Scientist: The target is a WYL domain-containing protein from Bacillaceae, with this sequence: MVKQLEKARKEKRPIEIIYVKKDNAVSQRTILVYGVTDTYIKAYCLKKKQPRIFKLDSILAASFVKKTYPLYA

The starting minibinder is: SKRIRKRLARKFKKLAKKLGVKSDKIIKKMSAEKLEEYVGMMQLFLNSLKRNLKPGSKREKRKIKFMRRFLNRLANQ

This is the structural model for those sequences.
């Protein structure tokens, strides 16, 4: 997972995550990663348009954003 | 639409089966919008497991267990 987050940072690619909050609530977020450490990541939350810090141990899943449809008719 | 909801419910059931979760009670309580949201989340979760974790690993099992508990809570709301 750390390798995928670092790839997202280096390539400036949006990535979707499932994040577990302190109350065990689950959220899905699309983020732009700009920092990766061994304990947390620094990212922009695209929907909220603000920076956030996410604990690595609380990231349940990560997946690159699917490509948009190639044709707009 | 009844047709869109039926398709989402079938997809939810297939994904929940992969996670070992009984889905009938969960589906009954959900709107089509919520079904679509959770189908997307389960697809994201399963794709992440395949990409990032060794099948059968302890870390994979812990993440699946957490997701099962989360989904099962939806049935008991």
């Amino acid at each position: 997972m750390v390798k995928q987050l670092e790839k997202a940072r280096k390539e400036k690619r949006p990535i979707e995550i499932i994040y577990v909050k302190k109350d065990n609530a689950v959220s899905q977020r699309t983020i732009l990663v700009y920092g990766v450490t061994d304990t947390y990541i620094k990212a922009y939350c695209l929907k909220k348009k603000q920076p956030r810090i996410f604990k690595l141990d609380s990231i349940l899943a990560a997946s690159f954003v699917k490509k948009t449809y190639p044709l707009y008719a | 639409s009844k047709r869109i909801r039926k398709r989402l419910a079938r997809k939810f059931k297939k994904l929940a089966k992969k996670l070992g979760v009984k889905s009938d009670k969960i589906i009954k309580k959900m709107s089509a919008e919520k079904l679509e949201e959770y189908v997307g989340m389960m697809q994201l979760f399963l794709n992440s497991l395949k990409r990032n974790l060794k099948p059968g690993s302890k870390r994979e099992k812990r993440k699946i267990k957490f997701m099962r508990r989360f989904l099962n809570r939806l049935a008991n709301q």

All structures and binding outcomes here are predictions, and none comes from measurement.

What does Asn47Asp do in the binder's helix 3?

Colleague: Asn47 has no steady contact with the target, and predicted affinity stays about the same. Asp47 only grazes target Ser63, while binder Phe45 loses contact with target Leu60. The starting design remains the template, the best so far and the basis for further mutations.

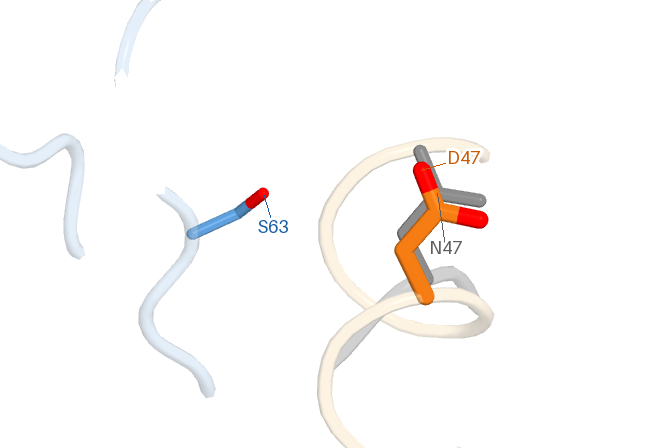
Asn47Asp near target Ser63, with the old side chain gray, the new one orange and the target blue. Here and below, any dashes link polar atoms that lie close in one sampled model; only those that persist from model to model count as bonds in the text.

Scientist: What about Phe66Leu in helix 4?

Colleague: Phe66 rests against target Val20, Asn24, Val26 and Leu60. The mutation is predicted to stabilize the complex and joins the template. Leu66 keeps only the Leu60 contact, and binder Arg73 gains a hydrogen bond to the backbone of target Asp23. Binder Ser48 loses its packing with target Ala62, and binder Asn52 its hydrogen bond to target Gln4. The smaller side chain may let helix 4 settle more comfortably.

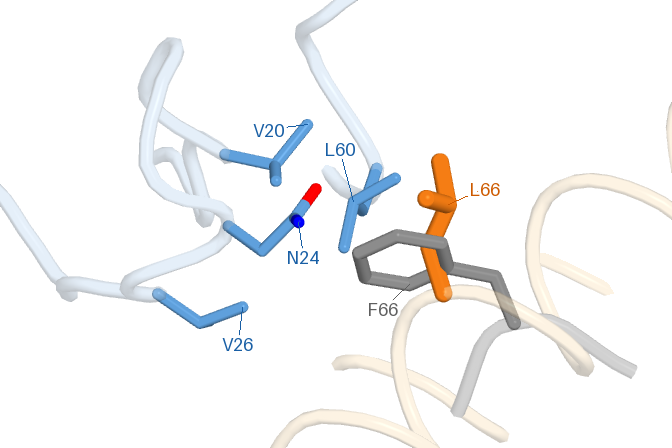
Phe66Leu with target Val20, Asn24, Val26 and Leu60.

Scientist: And Met41Phe in helix 3?

Colleague: Met41 lies against Ile18 and Val26 on the target's strands. Predicted binding is much weaker, and the binder can no longer be placed with confidence. A rigid ring probably cannot fit where flexible methionine does.

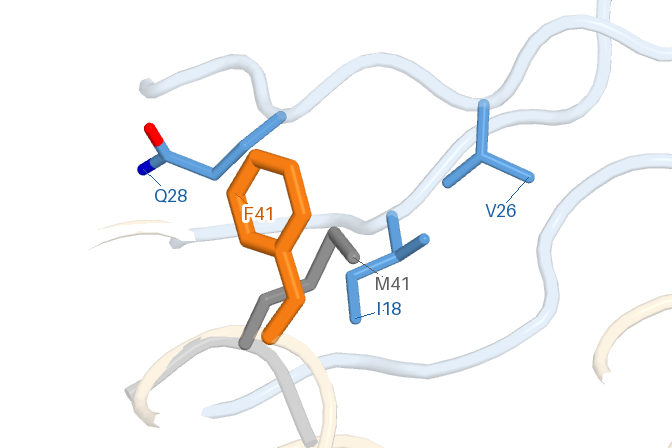
Met41Phe with target Ile18, Val26 and Gln28.

Scientist: How does Glu60Ala/Arg68Lys fare?

Colleague: Neither of these helix 4 residues steadily touches the target. The pair is predicted to be harmless, but brings no gain and is not kept. The replacements also stay clear of the interface.

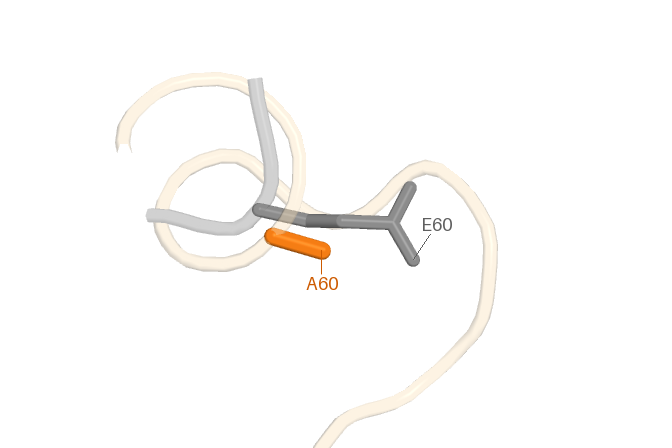
Glu60Ala, with no target residue close enough to draw.

Scientist: What happens with Leu44Met in helix 3?

Colleague: Leu44 sits on target Glu16, Ile18, Ala61 and Ser63. Predicted affinity increases, and this design becomes the template. Met44 keeps those partners and adds target Ile17, Gln28 and Ala62, while binder Arg62 gains packing against target Asp57. The longer, unbranched chain seems to spread better across the strands.

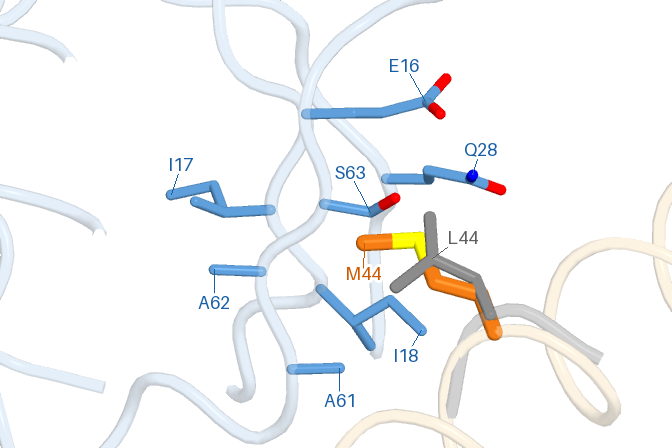
Leu44Met with target Glu16, Ile17, Ile18, Gln28, Ala61, Ala62 and Ser63.

Scientist: Does Glu36Asp, earlier in that helix, matter?

Colleague: Glu36 lacks a steady target partner, and predicted binding is essentially unchanged. The shorter acid finds no partner either, and the template stands.

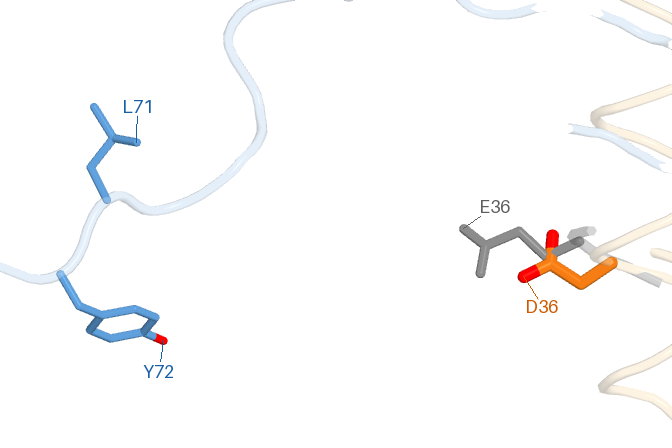
Glu36Asp near target Leu71 and Tyr72.

Scientist: What about Phe70Ile in helix 4?

Colleague: Phe70 leans on target Val26. The mutation is predicted to destabilize the complex greatly. Ile70 reaches target Val20 as well as Val26, and binder Asn52 and Arg73 gain contacts with target Gln4 and Asn24, respectively. However, binder Arg62 lets go of target Asp57, and binder Lys63 stops packing against target Leu60. Replacing a flat ring with a branched chain may shift the helix.

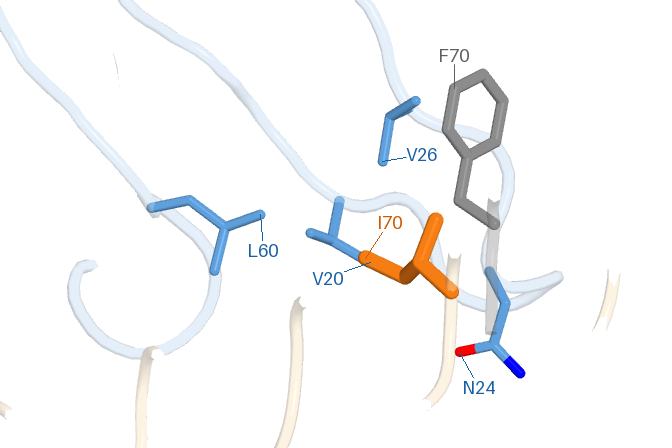
Phe70Ile with target Val20, Asn24, Val26 and Leu60.

Scientist: And Phe70Tyr, at that same contact with target Val26?

Colleague: Predicted affinity holds level, so the template keeps Phe70. Tyr70 touches target Ala25 and Val26, suggesting that its ring does the same job and the hydroxyl adds little.

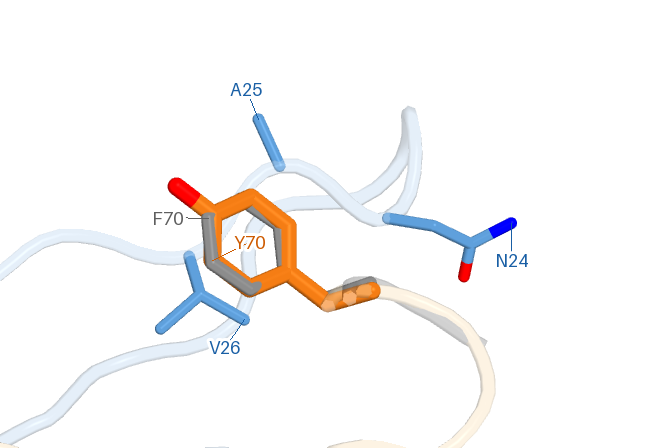
Phe70Tyr with target Asn24, Ala25 and Val26.

Scientist: What does Glu36Pro do, given that Glu36 has no steady target contact?

Colleague: It is predicted to be very harmful, and no reliable binding arrangement emerges. Proline lacks the backbone hydrogen needed for helical hydrogen bonding, so it may distort helix 3, which carries much of the interface.

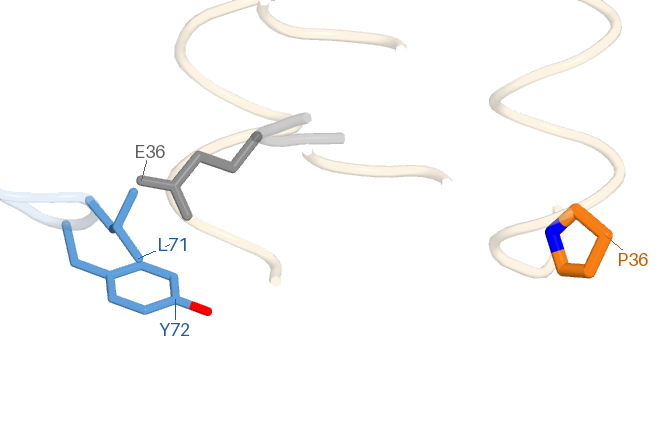
Glu36Pro laid onto the template's pose, near target Leu71 and Tyr72.

Scientist: How about Phe45Tyr in helix 3?

Colleague: Phe45 contacts target Leu60. With tyrosine, predicted affinity decreases. The Leu60 contact survives, but binder Met41 trades target Ile18 for Ser27 and Gln28, and binder Arg59 forms a salt bridge with target Asp57. The hydroxyl may suit this nonpolar patch poorly and disturb the nearby packing.

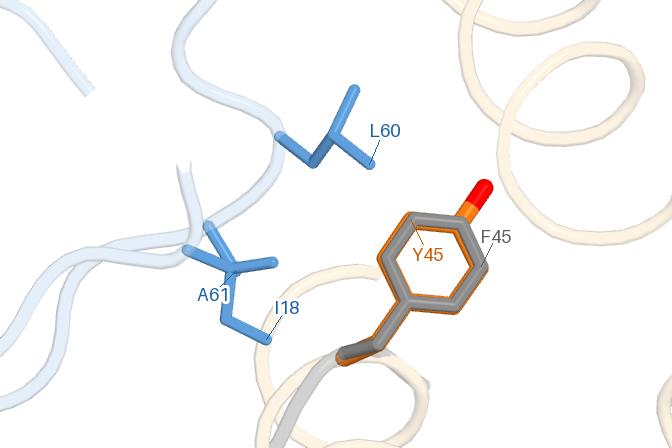
Phe45Tyr with target Ile18, Leu60 and Ala61.

Scientist: And Glu36Asn/Arg51His, in the same helix?

Colleague: Glu36 has no steady partner, and Arg51 just brushes target Gln4. Predicted binding is comparable to the template's, so neither mutation is kept. Neither new residue holds a target contact, and binder Arg62 loses its packing against target Asp57 at no evident cost.

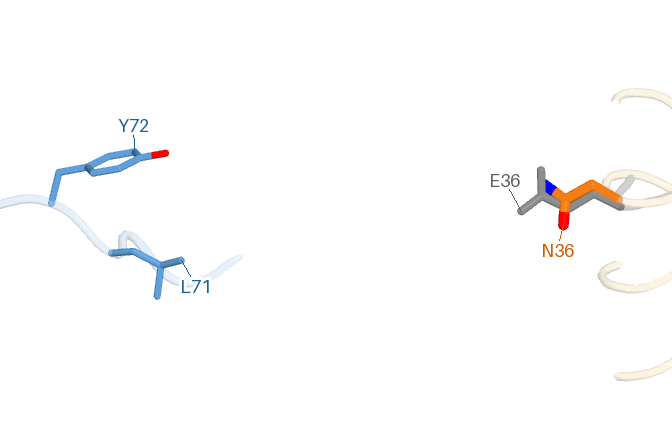
Glu36Asn near target Leu71 and Tyr72.

Scientist: What comes of Ile4Ala in helix 1?

Colleague: Ile4 makes no lasting contact with the target. Trimming it is predicted to be harmless, probably because it lies outside the binding face. Ala4 makes no contact either, and the template is unchanged.

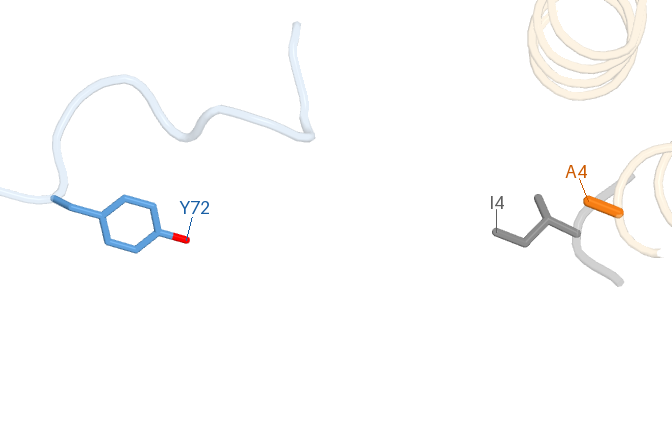
Ile4Ala near target Tyr72.

Scientist: What about Met67Phe/Phe70Val in helix 4?

Colleague: Met67 skims target Ile18 and Leu60, and Phe70 rests on target Val26. Predicted affinity is about the same, and the pair is not adopted. Phe67 presses against target Leu60, and Val70 against target Val20 and Val26. Binder Tyr38 and Asn52 pick up target Val26 and Gln4, respectively, while binder Arg62 releases target Asp57. The ring added at 67 may offset the one removed at 70, though neither mutation is seen alone.

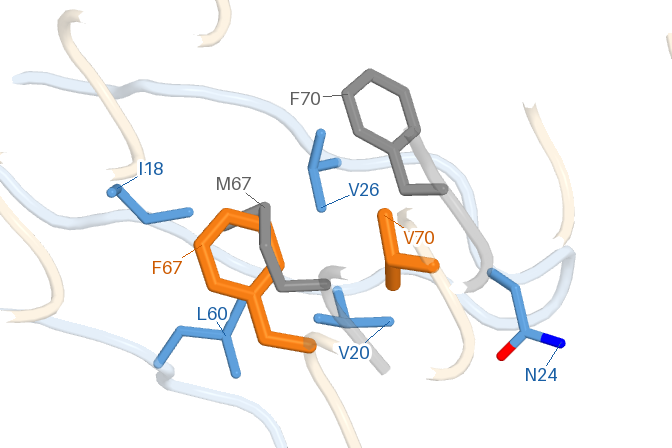
Met67Phe/Phe70Val with target Ile18, Val20, Asn24, Val26 and Leu60.

Scientist: And Glu36Tyr, replacing that glutamate with no target partner?

Colleague: Predicted binding hardly moves, so the template stays. Tyr36 reaches Leu71 near the end of the target chain, but that peripheral contact apparently contributes little.

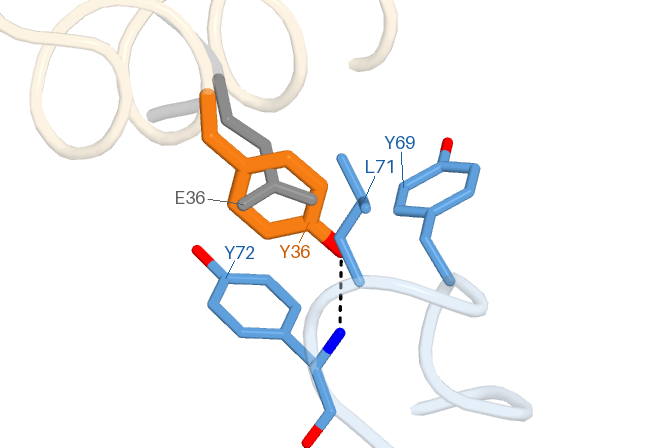
Glu36Tyr with target Tyr69, Leu71 and Tyr72.

Scientist: How does the design with Arg62Tyr/Phe70Gln do?

Colleague: In helix 4, Arg62 lies against target Asp57 and hydrogen-bonds to its backbone, while Phe70 covers target Val26. Predicted affinity decreases sharply. Tyr62 has no steady contact, and Gln70 still meets Val26. Losing the hydrogen bond or setting a polar amide against valine could each hurt, and their effects cannot be separated here.

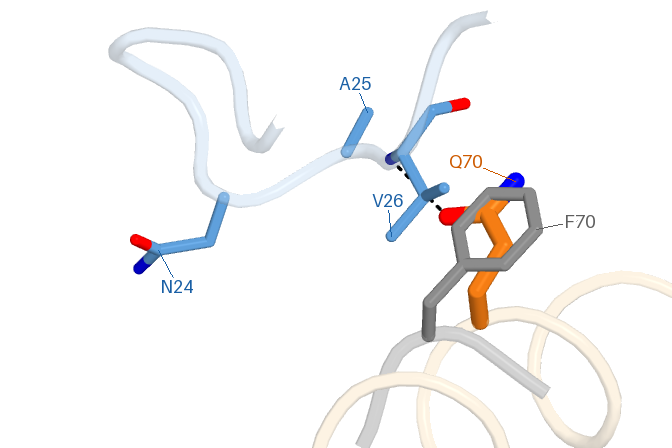
Phe70Gln with target Asn24, Ala25 and Val26.

Scientist: And Arg69Lys/Phe70Leu?

Colleague: Arg69 lightly touches target Asn24, beside Phe70 on target Val26. This pair is predicted to destabilize the complex severely. Lys69 has no steady partner, Leu70 contacts target Asn24 and Val26, and binder Arg62 again loses target Asp57. Removing the ring without adding one nearby is a plausible cause, although Lys69 may contribute. The lost Asp57 contacts are not a full explanation, since Met67Phe/Phe70Val loses them too.

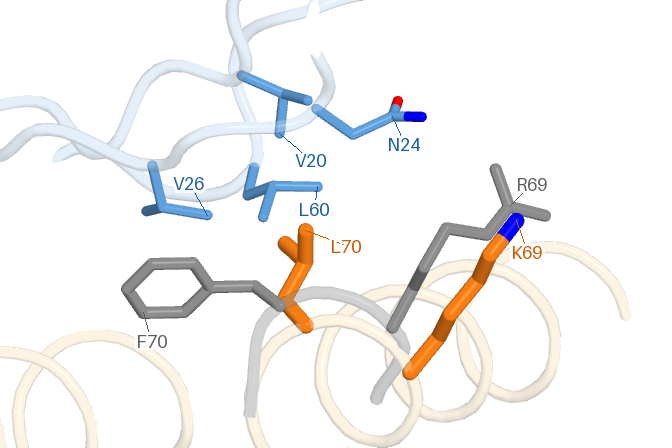
Arg69Lys/Phe70Leu with target Val20, Asn24, Val26 and Leu60.

Scientist: What does Asn52Phe/Arg73Lys do?

Colleague: Asn52 in helix 3 touches target Met1, and Arg73 in helix 4 hydrogen-bonds to the backbone of target Asp23. Predicted binding is stronger, and both mutations enter the template. Phe52 lies across target Met1 and Gln4, while Lys73 preserves the hydrogen bond. The ring may bury more surface, but the credit belongs to the pair.

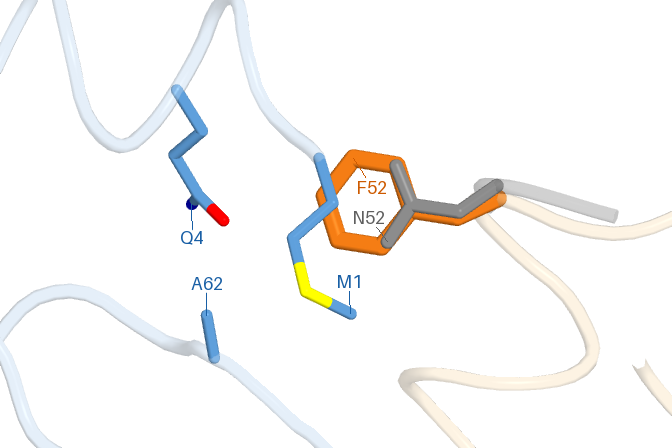
Asn52Phe with target Met1, Gln4 and Ala62.

Scientist: How about Met44Gln in helix 3?

Colleague: Met44 spans target Glu16 to Ile18, Gln28, and Ala61 to Ser63. The mutation is predicted to be very harmful. Gln44 only just reaches Ala61 and Ala62, binder Ser48 loses its hydrogen bond to the backbone of target Ala62, and binder Arg62 loses its packing with target Asp57. Glutamine is similar in length to methionine, so the cost of burying a polar amide is the likely problem.

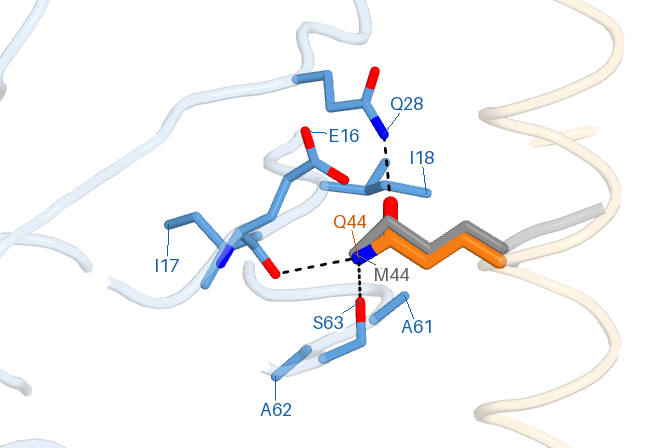
Met44Gln with target Glu16, Ile17, Ile18, Gln28, Ala61, Ala62 and Ser63.

Scientist: And Lys65Arg in helix 4?

Colleague: Lys65 does not steadily engage the target, and predicted affinity is practically unchanged. Arg65 keeps the charge and likewise finds no partner, so the template retains lysine.

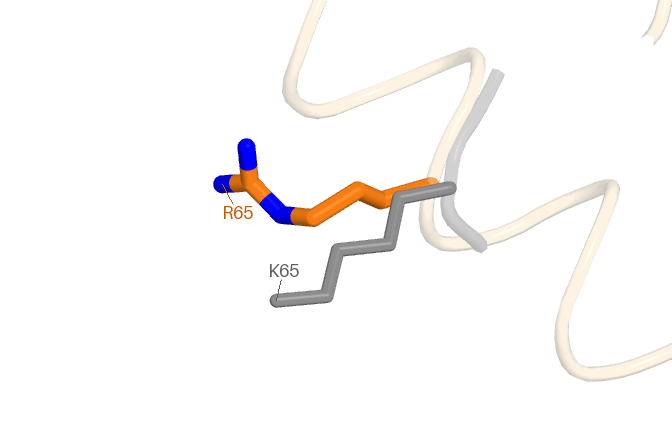
Lys65Arg, with no target residue close enough to draw.

Scientist: Which design is best overall?

Colleague: It is Leu44Met/Asn52Phe/Phe66Leu/Arg73Lys, with a confidently modelled interface and much stronger predicted binding than the start. Its sequence is: SKRIRKRLARKFKKLAKKLGVKSDKIIKKMSAEKLEEYVGMMQMFLNSLKRFLKPGSKREKRKIKLMRRFLNKLANQ

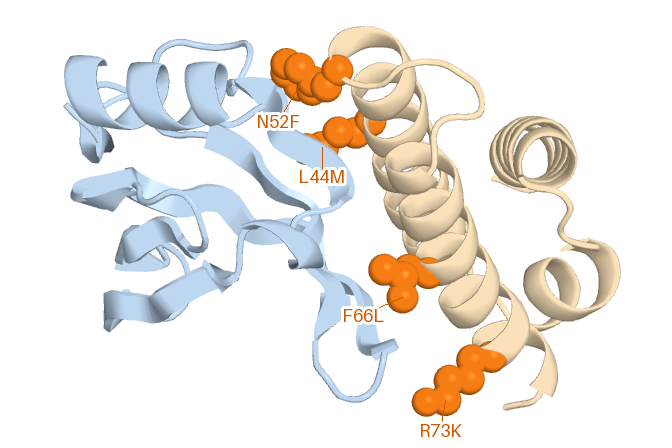
The whole final complex, with the target pale blue, the binder pale orange and the mutated side chains as orange spheres.

Scientist: So what does this target want from a binder?

Colleague: The predictions favor a nonpolar face on helices 3 and 4, shaped to the target's strands. That means flexible methionines at binder positions 41 and 44 over target Ile18 and its neighbors, with phenylalanine at 45 and leucine at 66 against target Leu60. Binder position 70 prefers an aromatic ring on target Val26, although valine is tolerated alongside binder Phe67. Binder Phe52, on target Met1 and Gln4, is favored together with Lys73. Around this packing, binder Ser48, Arg62, Lys63 and Lys73 hydrogen-bond to the target backbone at Ala62, Asp57, Ile59 and Asp23, respectively.

In the binder, the predictions argue against phenylalanine at 41, a polar amide at 44, tyrosine at 45, losing the ring at 70 without compensation, and proline at the otherwise tolerant position 36. Other mutations away from the binding face do little, and on that face the fit of a side chain appears to matter more than how many residues it touches.